A phenylalanine on one of the target's helices sits between two aromatic side chains of an antibody Fv. The target is a YbaB/EbfC family nucleoid-associated protein from Glycomycetaceae. All structures and binding changes here are computed, not measured in a laboratory.

Target sequence: MSSEMDFKQQFQQQSRQVEEIAKSVEAEVSSDDSAVRVIVGAGGSIKDMELTHRAFQKSGAELGELIVDTLRKAERRVQEEMSSRMSEVFGRTISPDDLGRRPQDD

Starting antibody: VH: EVQLQQSGAELARPGASVKLSCKASGYYFIFYFMQWVKQRPGQGLEWIGAIFPLNGNTRYIQNFKGKATLTADKSSSTAYMQLSSLASEDSAVYYCARTPGSSYFGGLAYWGQGTSVTVSS VL: DIVMTQSPASLSMAIGEKVTIRCITSTDVESYLNWYQQKPGEPPKLLISEATTLQPGVPSRFSSSGYGTDFVFTIENMLSEDVADYYCLQSNSEEFTFGGGTKLEIK

Backbone model:
């Protein structure tokens, strides 16, 4: 009886699921006024950003702050979705805080 | 970019304990094994063990059972190795390392800079 | 415990020559055999994973082959920058094992 074989097979399966989830999880978030819309993936990668005409009615400082806030909302949504799907993979509760603070320090 | 930042050099007396740290960034810390490697001056590499931070499960090679204790703090993305009952043969550089991807079996791709431990009387 | 026999322990080669390092395992490790380069004062660097997979940024003059228990690491056309220690690592089990290392020098 080999626990090493069980460990290898279980870890390989879970590793594939982690990679699939990390590749597929995204969050699309718009600012309240629809001036900014972003799509953020796992690790905080920015997949898309759209600025509407309303964005260009703002000062540079106002727009910069709004972009940062919108990205933070999207990143939080990604963390929550990652947490939920990873909890299913590992059969235990994984909170967004368990995922760490800066997954996109590339 | 995956980065592993290790704690600074340690000077200890025989019989003492030290706790080394390895702070990870650039990836989701809890889903990857963190592994530890010893290298005495002018000697080869010696694998110590691994920890899976999600659940705290550990693996140790026999020679380090009772000598090394691996732990992890999920909230700070930091892995720790405590070395107990230090002796002269524990004087070495200790590395933390991670696999290239989520696969445990793909080797050790990302390495910390190493922490020097010197045990002297 | 898996015994890893790495040979030779040291090797002196001239620039442009072919370097060959062998790693023999006491048990079948399938393709889970990895190769590392280490220069003084630096951590090891992974060159080849899982017997044959060249890591990003590693020059194509490095290669490896093997399966099971007998593995060969090769440097075509040695350069002065290849002076280093080289290690094999088996990663097929829950506990990993390094080979004893090969010190590569210029003749």
């Amino acid at each position: 009886m080999s626990s090493e074989m069980d460990f290898k097979q279980q870890f390989q399966q879970q590793s594939r699921q982690v990679e699939e989830i990390a590749k597929s999880v995204e969050a699309e978030v718009s600012s309240d006024d629809s001036a900014v819309r972003v799509i953020v993936g796992a690790g905080g990668s920015i997949k898309d950003m759209e600025l509407t005409h309303r964005a260009f009615q703002k000062s540079g400082a106002e727009l910069g702050e709004l972009i940062v806030d919108t990205l933070r909302k999207a990143e939080r949504r990604v963390q929550e979705e990652m947490s939920s799907r990873m909890s299913e993979v590992f059969g235990r509760t994984i909170s967004p805080d368990d995922l760490g603070r800066r997954p996109q320090d590339d | 970019e995956v980065q592993l930042q290790q704690s600074g050099a340690e000077l200890a007396r025989p019989g003492a304990s030290v706790k080394l740290s390895c702070k990870a960034s650039g990836y989701y810390f809890i889903f990857y094994f963190m592994q530890w490697v010893k290298q005495r001056p002018g000697q080869g590499l010696e694998w110590i063990g691994a920890i899976f931070p999600l659940n705290g499960n550990t693996r140790y090679i026999q020679n380090f059972k009772g000598k090394a204790t691996l732990t992890a703090d999920k909230s700070s993305s930091t892995a720790y190795m405590q070395l107990s009952s230090l002796a002269s043969e524990d004087s070495a550089v200790y590395y933390c390392a991670r696999t290239p991807g989520s696969s445990y079996f793909g080797g050790l791709a990302y390495w910390g800079q190493g922490t020097s431990v010197t045990v002297s009387s | 415990d898996i015994v890893m026999t790495q040979s030779p322990a040291s090797l002196s080669m001239a620039i442009g020559e072919k370097v060959t390092i062998r790693c023999i395992t006491s048990t079948d490790v399938e393709s889970y055999l990895n190769w590392y380069q280490q220069k003084p004062g630096e951590p090891p660097k992974l060159l080849i994973s899982e017997a044959t997979t060249l890591q990003p940024g590693v020059p194509s003059r490095f290669s490896s082959s093997g399966y099971g228990t007998d593995f060969v690491f090769t440097i075509e056309n040695m350069l002065s920058e290849d002076v280093a220690d080289y290690y094999c690592l088996q990663s097929n089990s829950e506990e990993f094992t390094f080979g004893g290392g090969t010190k590569l020098e210029i003749k």

Numbering runs sequentially along each chain. Residues marked heavy or light belong to the antibody; all others, including that phenylalanine, Phe11, belong to the target. Each step mutates the best design so far, initially the starting antibody.

Could light S93T, at a CDR-L3 serine that grazes Glu4, boost binding? No, predicted binding stays level. Threonine makes no lasting contact, so this position seems peripheral, and serine stays.

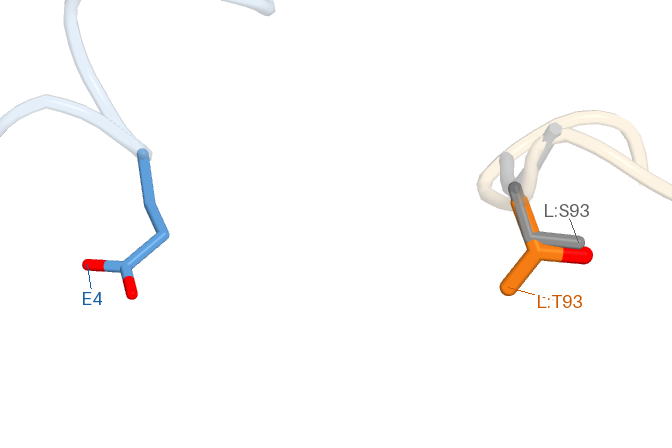
Light S93T near Glu4, with the old side chain gray, the new one orange and the target blue. Each close-up shows one of several predicted models, with close polar atoms joined by dashes; the discussion ignores those that don't recur across predictions.

Would light F96R, at a CDR-L3 phenylalanine with no stable target contact, compromise the antibody's hold? Unlikely; the hold is expected to stay the same. Arginine finds no partner on the target either, and is not kept.

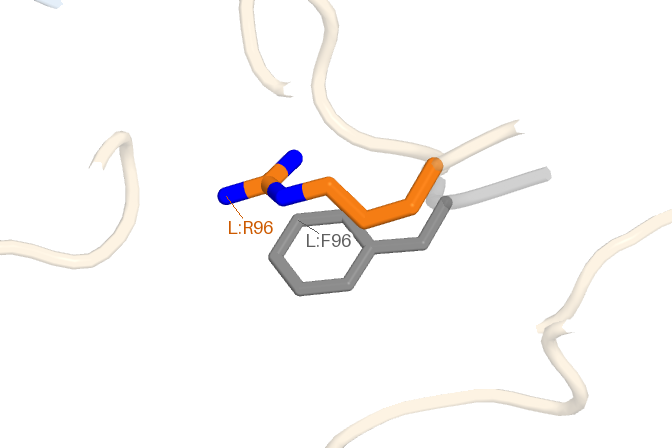
Light F96R, with no target residue close enough to draw.

Heavy Ser103 in CDR-H3 brushes Phe11 and Ser15. Does S103F leave the target bound more firmly? Yes, more firmly, by prediction. The ring rests against Phe11 and Gln12 while the backbone hydrogen-bonds to Ser15. Covering this helix face apparently outweighs losing the salt bridge from light Glu30 to Lys8. The mutation is carried forward.

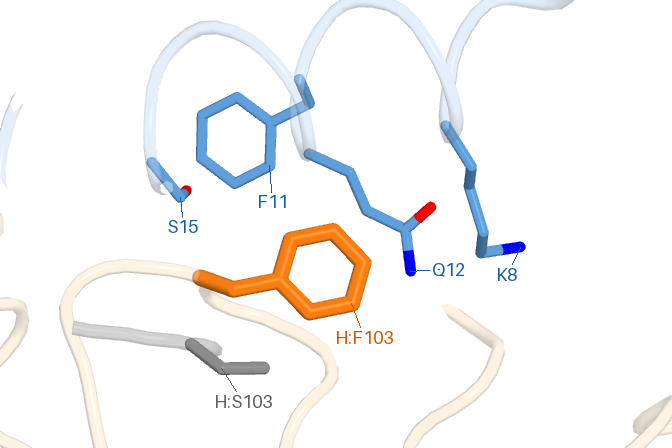
Heavy S103F with Lys8, Phe11, Gln12 and Ser15.

Heavy Phe31 in CDR-H1 nestles among Met86, Phe90, Ile94 and Leu99. Does F31M gain or lose affinity? It is predicted to lose a great deal. No reliable binding arrangement emerges, so contacts cannot explain the loss, though a flexible chain may fill this hydrophobic pocket less well than a rigid ring.

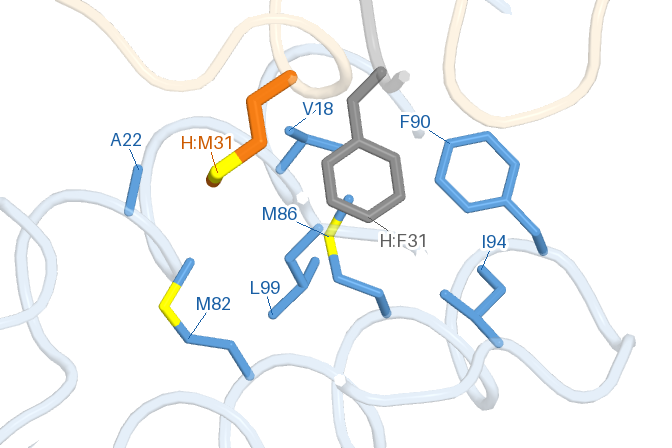
Heavy F31M with Met86, Phe90, Ile94, Leu99 and nearby target residues.

Could heavy I30D, at the neighboring isoleucine that lies against Asp98, strengthen binding? No, it is predicted to reduce binding sharply. Again the complex cannot be modelled with confidence. Placing one carboxylate beside another is a plausible cause.

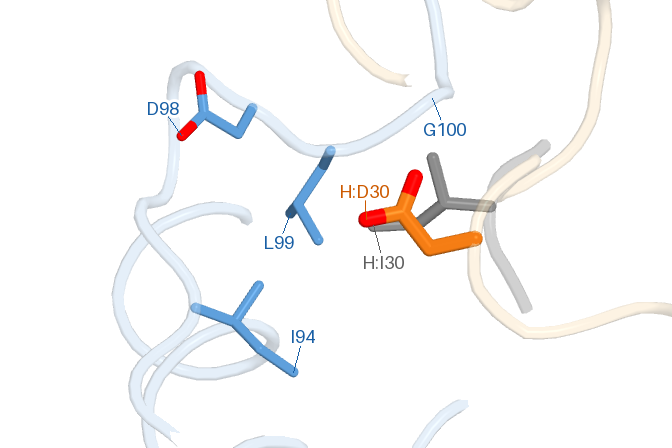
Heavy I30D with Ile94, Asp98, Leu99 and Gly100.

Would heavy G101T, at a CDR-H3 glycine that just reaches Glu19, compromise the hold? Unlikely; the hold is predicted to tighten. Threonine leans on Glu19, apparently filling space that glycine leaves empty, and may also steady the loop. It joins heavy Phe103 in the best design so far.

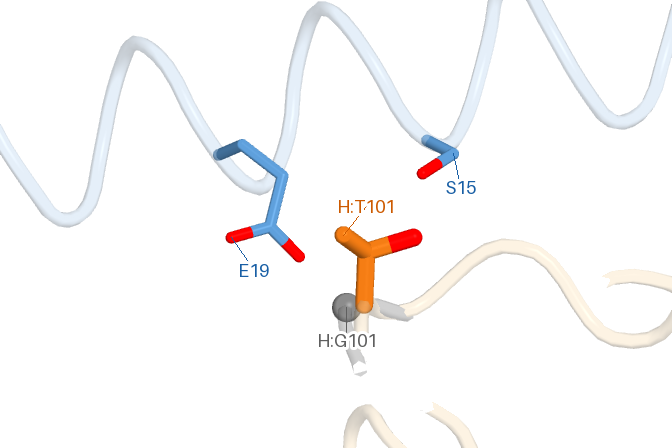
Heavy G101T with Ser15 and Glu19.

Heavy Phe105 in CDR-H3 lies against Phe7, Lys8 and Phe11. Is the target bound more firmly after F105Y? No, just as firmly, in the model. Tyrosine keeps the same partners, suggesting that the ring does the work and the hydroxyl adds little. Phenylalanine stays.

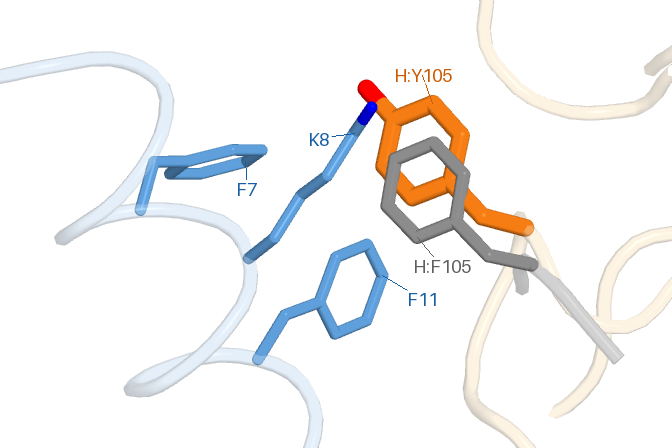
Heavy F105Y with Phe7, Lys8 and Phe11.

Heavy Phe103 covers Phe11 and Gln12 and bonds to Ser15 through its backbone. Does F103M gain or lose affinity? Predicted affinity falls. Methionine touches Phe11 and Gln12, but the backbone bond goes, as does heavy Tyr32's packing against Glu19. Hydrophobicity without a flat ring seems insufficient.

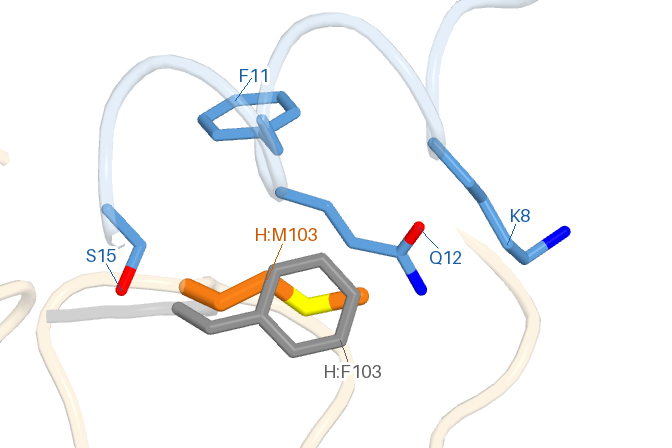
Heavy F103M with Lys8, Phe11, Gln12 and Ser15.

Could heavy F105D, replacing the ring beside Phe7, Lys8 and Phe11, boost binding? No, it is expected to reduce binding. Aspartate forms a salt bridge with Lys8 and a hydrogen bond to Gln12 but abandons both phenylalanines. Polar bonds, which must compete with water, probably cannot repay the lost aromatic packing.

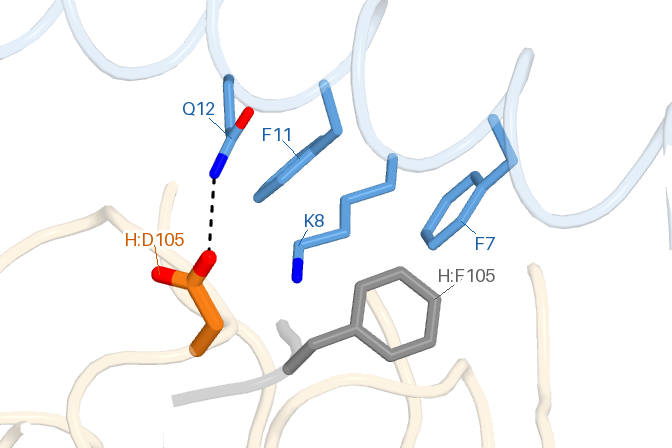
Heavy F105D with Phe7, Lys8, Phe11 and Gln12.

Would heavy F31L, in the pocket of Met86, Phe90, Ile94 and Leu99, weaken the hold? Yes, the modelled hold loosens. Leucine picks up Val18 but loses Ile94. It is suitably nonpolar, so the shortfall is probably one of shape.

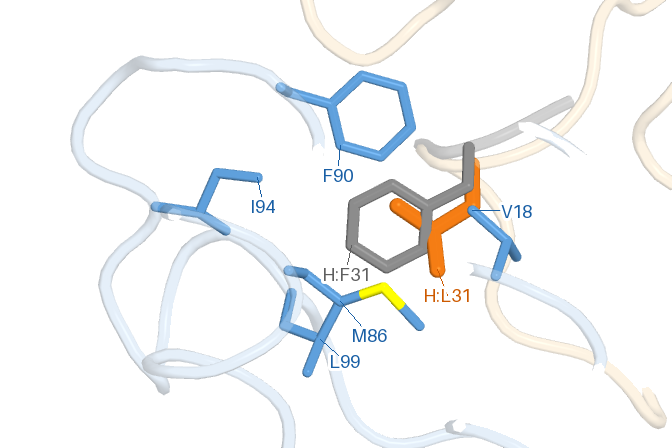
Heavy F31L with Val18, Met86, Phe90, Ile94 and Leu99.

Does heavy I30Y, replacing the isoleucine against Asp98, leave the target bound more firmly? No, far less firmly, by prediction. Tyrosine finds no lasting contact, and heavy Tyr28, heavy Phe31 and heavy Leu54 lose touch with Leu99, Ile94 and Arg92, respectively. The bulky ring may push this target loop away.

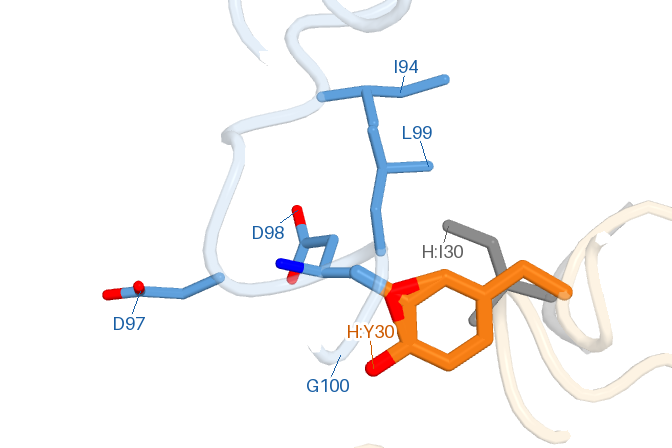
Heavy I30Y with Ile94, Asp97, Asp98, Leu99 and Gly100.

Is affinity gained or lost with heavy F103N, which swaps the ring on Phe11 and Gln12 for an amide? The model expects a loss. Asparagine keeps both partners and the backbone bond to Ser15, but heavy Tyr32 and heavy Ser102 lose contacts with Glu19. A small polar group presumably covers the helix less well and may leave its neighbors less supported.

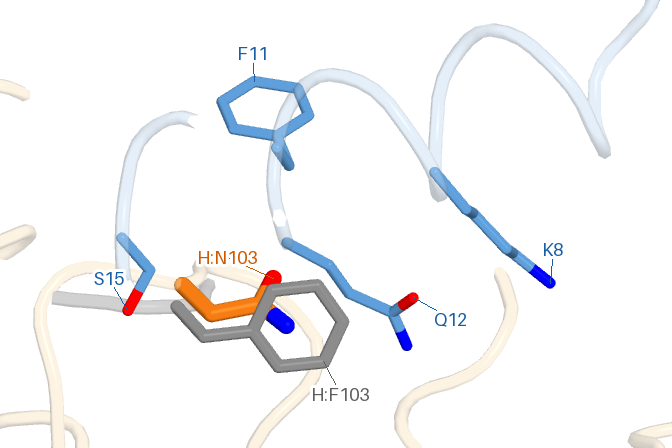
Heavy F103N with Lys8, Phe11, Gln12 and Ser15.

Could heavy F105Q, at the ring spanning Phe7, Lys8 and Phe11, improve binding? No, computed binding drops. Glutamine retains only Lys8. Like aspartate, it gives up the phenylalanines, which suggests that the missing ring matters more than charge.

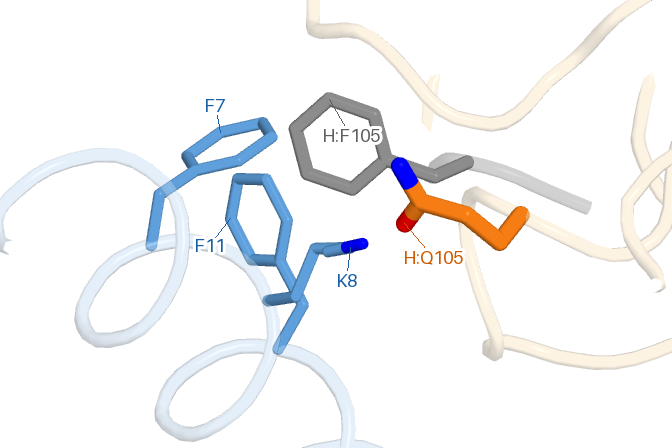
Heavy F105Q with Phe7, Lys8 and Phe11.

Would heavy F31W, enlarging the ring among Met86, Phe90, Ile94 and Leu99, compromise the hold? Yes, it is predicted to. The antibody shifts, and tryptophan reaches Met82 but loses Ile94 and Leu99, while heavy Phe52 and heavy Leu54 come away from Phe90. The pocket appears sized for phenylalanine.

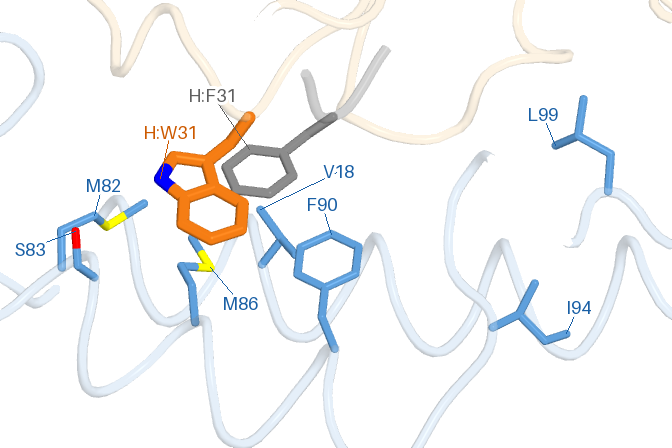
Heavy F31W with Met82, Met86, Phe90, Ile94, Leu99 and nearby target residues.

Heavy Tyr28 in CDR-H1 rests on Met82 and Leu99 and hydrogen-bonds to the Gly43 backbone. Is the target held more firmly after Y28A? No, less firmly, in the model. Alanine touches only Met86, the antibody moves, and heavy Phe31 slips off Ile94 and Leu99. Tyrosine seems to position the loop, though this step cannot separate the roles of ring and hydroxyl.

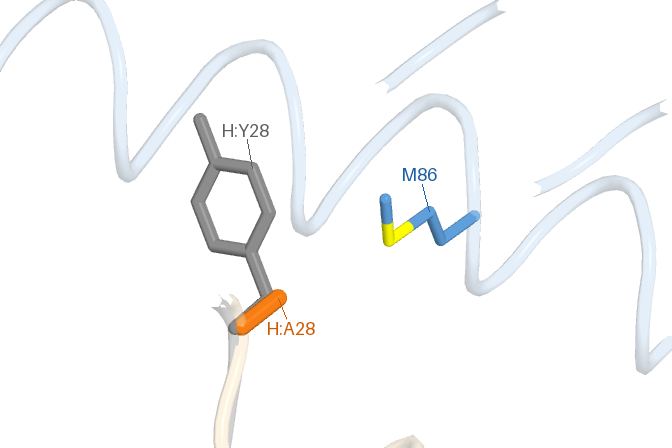
Heavy Y28A with Met86, the old antibody laid onto the new pose.

Heavy F103S restores the starting serine in place of the ring on Phe11 and Gln12, now with heavy Thr101 present. Does it gain or lose affinity? Predicted affinity falls steeply. The backbone bond to Ser15 survives and light Glu30 regains its salt bridge to Lys8, but the side-chain packing is gone. That packing is probably what phenylalanine contributes.

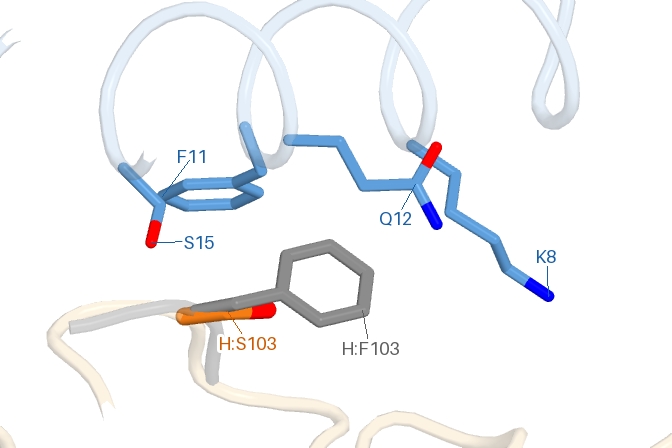
Heavy F103S with Lys8, Phe11, Gln12 and Ser15.

Could heavy I30T, at the isoleucine touching Asp98, boost binding? Yes, it is predicted to. Threonine hydrogen-bonds to the backbones of Asp98 and Leu99 and packs against Leu99. Heavy Phe29 now pairs backbone to backbone with Gly100, and heavy Gly26 bonds to Asp106. Branched like isoleucine but carrying a hydroxyl, threonine seems to draw the target's tail alongside CDR-H1. The mutation is kept.

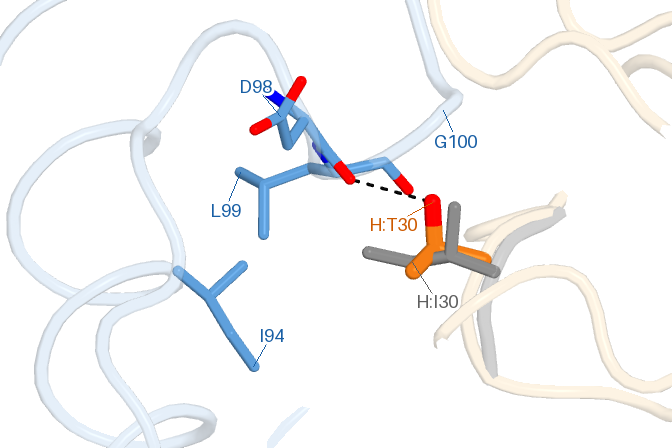
Heavy I30T with Ile94, Asp98, Leu99 and Gly100.

Would heavy T30D, replacing the hydroxyl bonded to the Asp98 and Leu99 backbones, compromise the hold? Yes, the hold is expected to weaken severely. Aspartate only skims the loop, and the bonds from heavy Phe29 to Gly100 and heavy Gly26 to Asp106 vanish. A carboxylate cannot donate hydrogen bonds to backbone carbonyls and is probably repelled by Asp98, consistent with I30D.

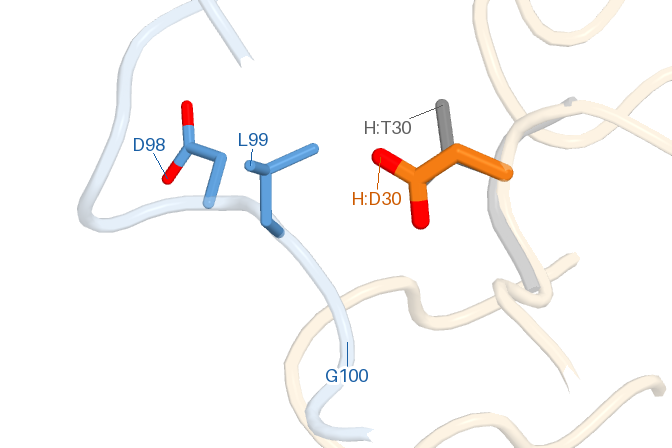
Heavy T30D with Asp98, Leu99 and Gly100.

The best design overall carries heavy I30T, G101T and S103F. It is predicted to bind far better than the starting antibody, and its interface is modelled with confidence.

Final antibody: VH: EVQLQQSGAELARPGASVKLSCKASGYYFTFYFMQWVKQRPGQGLEWIGAIFPLNGNTRYIQNFKGKATLTADKSSSTAYMQLSSLASEDSAVYYCARTPTSFYFGGLAYWGQGTSVTVSS VL: DIVMTQSPASLSMAIGEKVTIRCITSTDVESYLNWYQQKPGEPPKLLISEATTLQPGVPSRFSSSGYGTDFVFTIENMLSEDVADYYCLQSNSEEFTFGGGTKLEIK

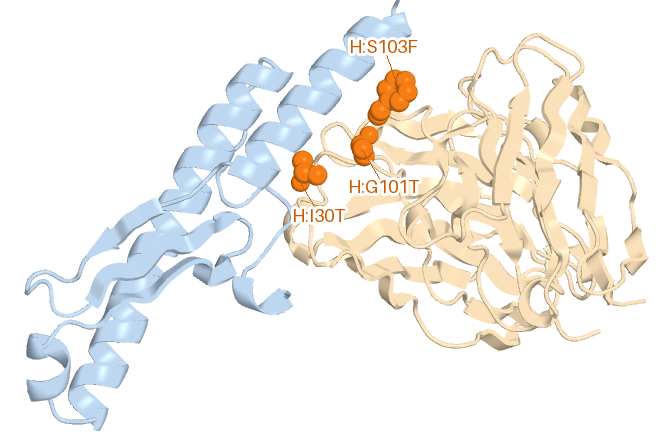
The final complex, with the target pale blue, the antibody pale orange and the changed side chains as orange spheres.

The predictions favor a binder that grips this target mainly through heavy CDR-H3 and CDR-H1. On the helix bearing Phe7 and Phe11, they favor aromatic rings: phenylalanine at heavy 103, and phenylalanine or tyrosine at heavy 105, with threonine at heavy 101 against Glu19. The pocket of Met86, Phe90, Ile94 and Leu99 prefers phenylalanine at heavy 31, flanked by tyrosine at heavy 28. The backbone around Asp98 and Leu99 favors a small, neutral hydrogen-bond donor, threonine, at heavy 30.

The predictions argue against aspartate or a bulky ring at heavy 30, methionine, leucine or tryptophan at heavy 31, alanine at heavy 28, and trading the rings at heavy 103 or 105 for nonaromatic side chains, even when a salt bridge to Lys8 results. The mutations tried at light 93 and 96 make little predicted difference.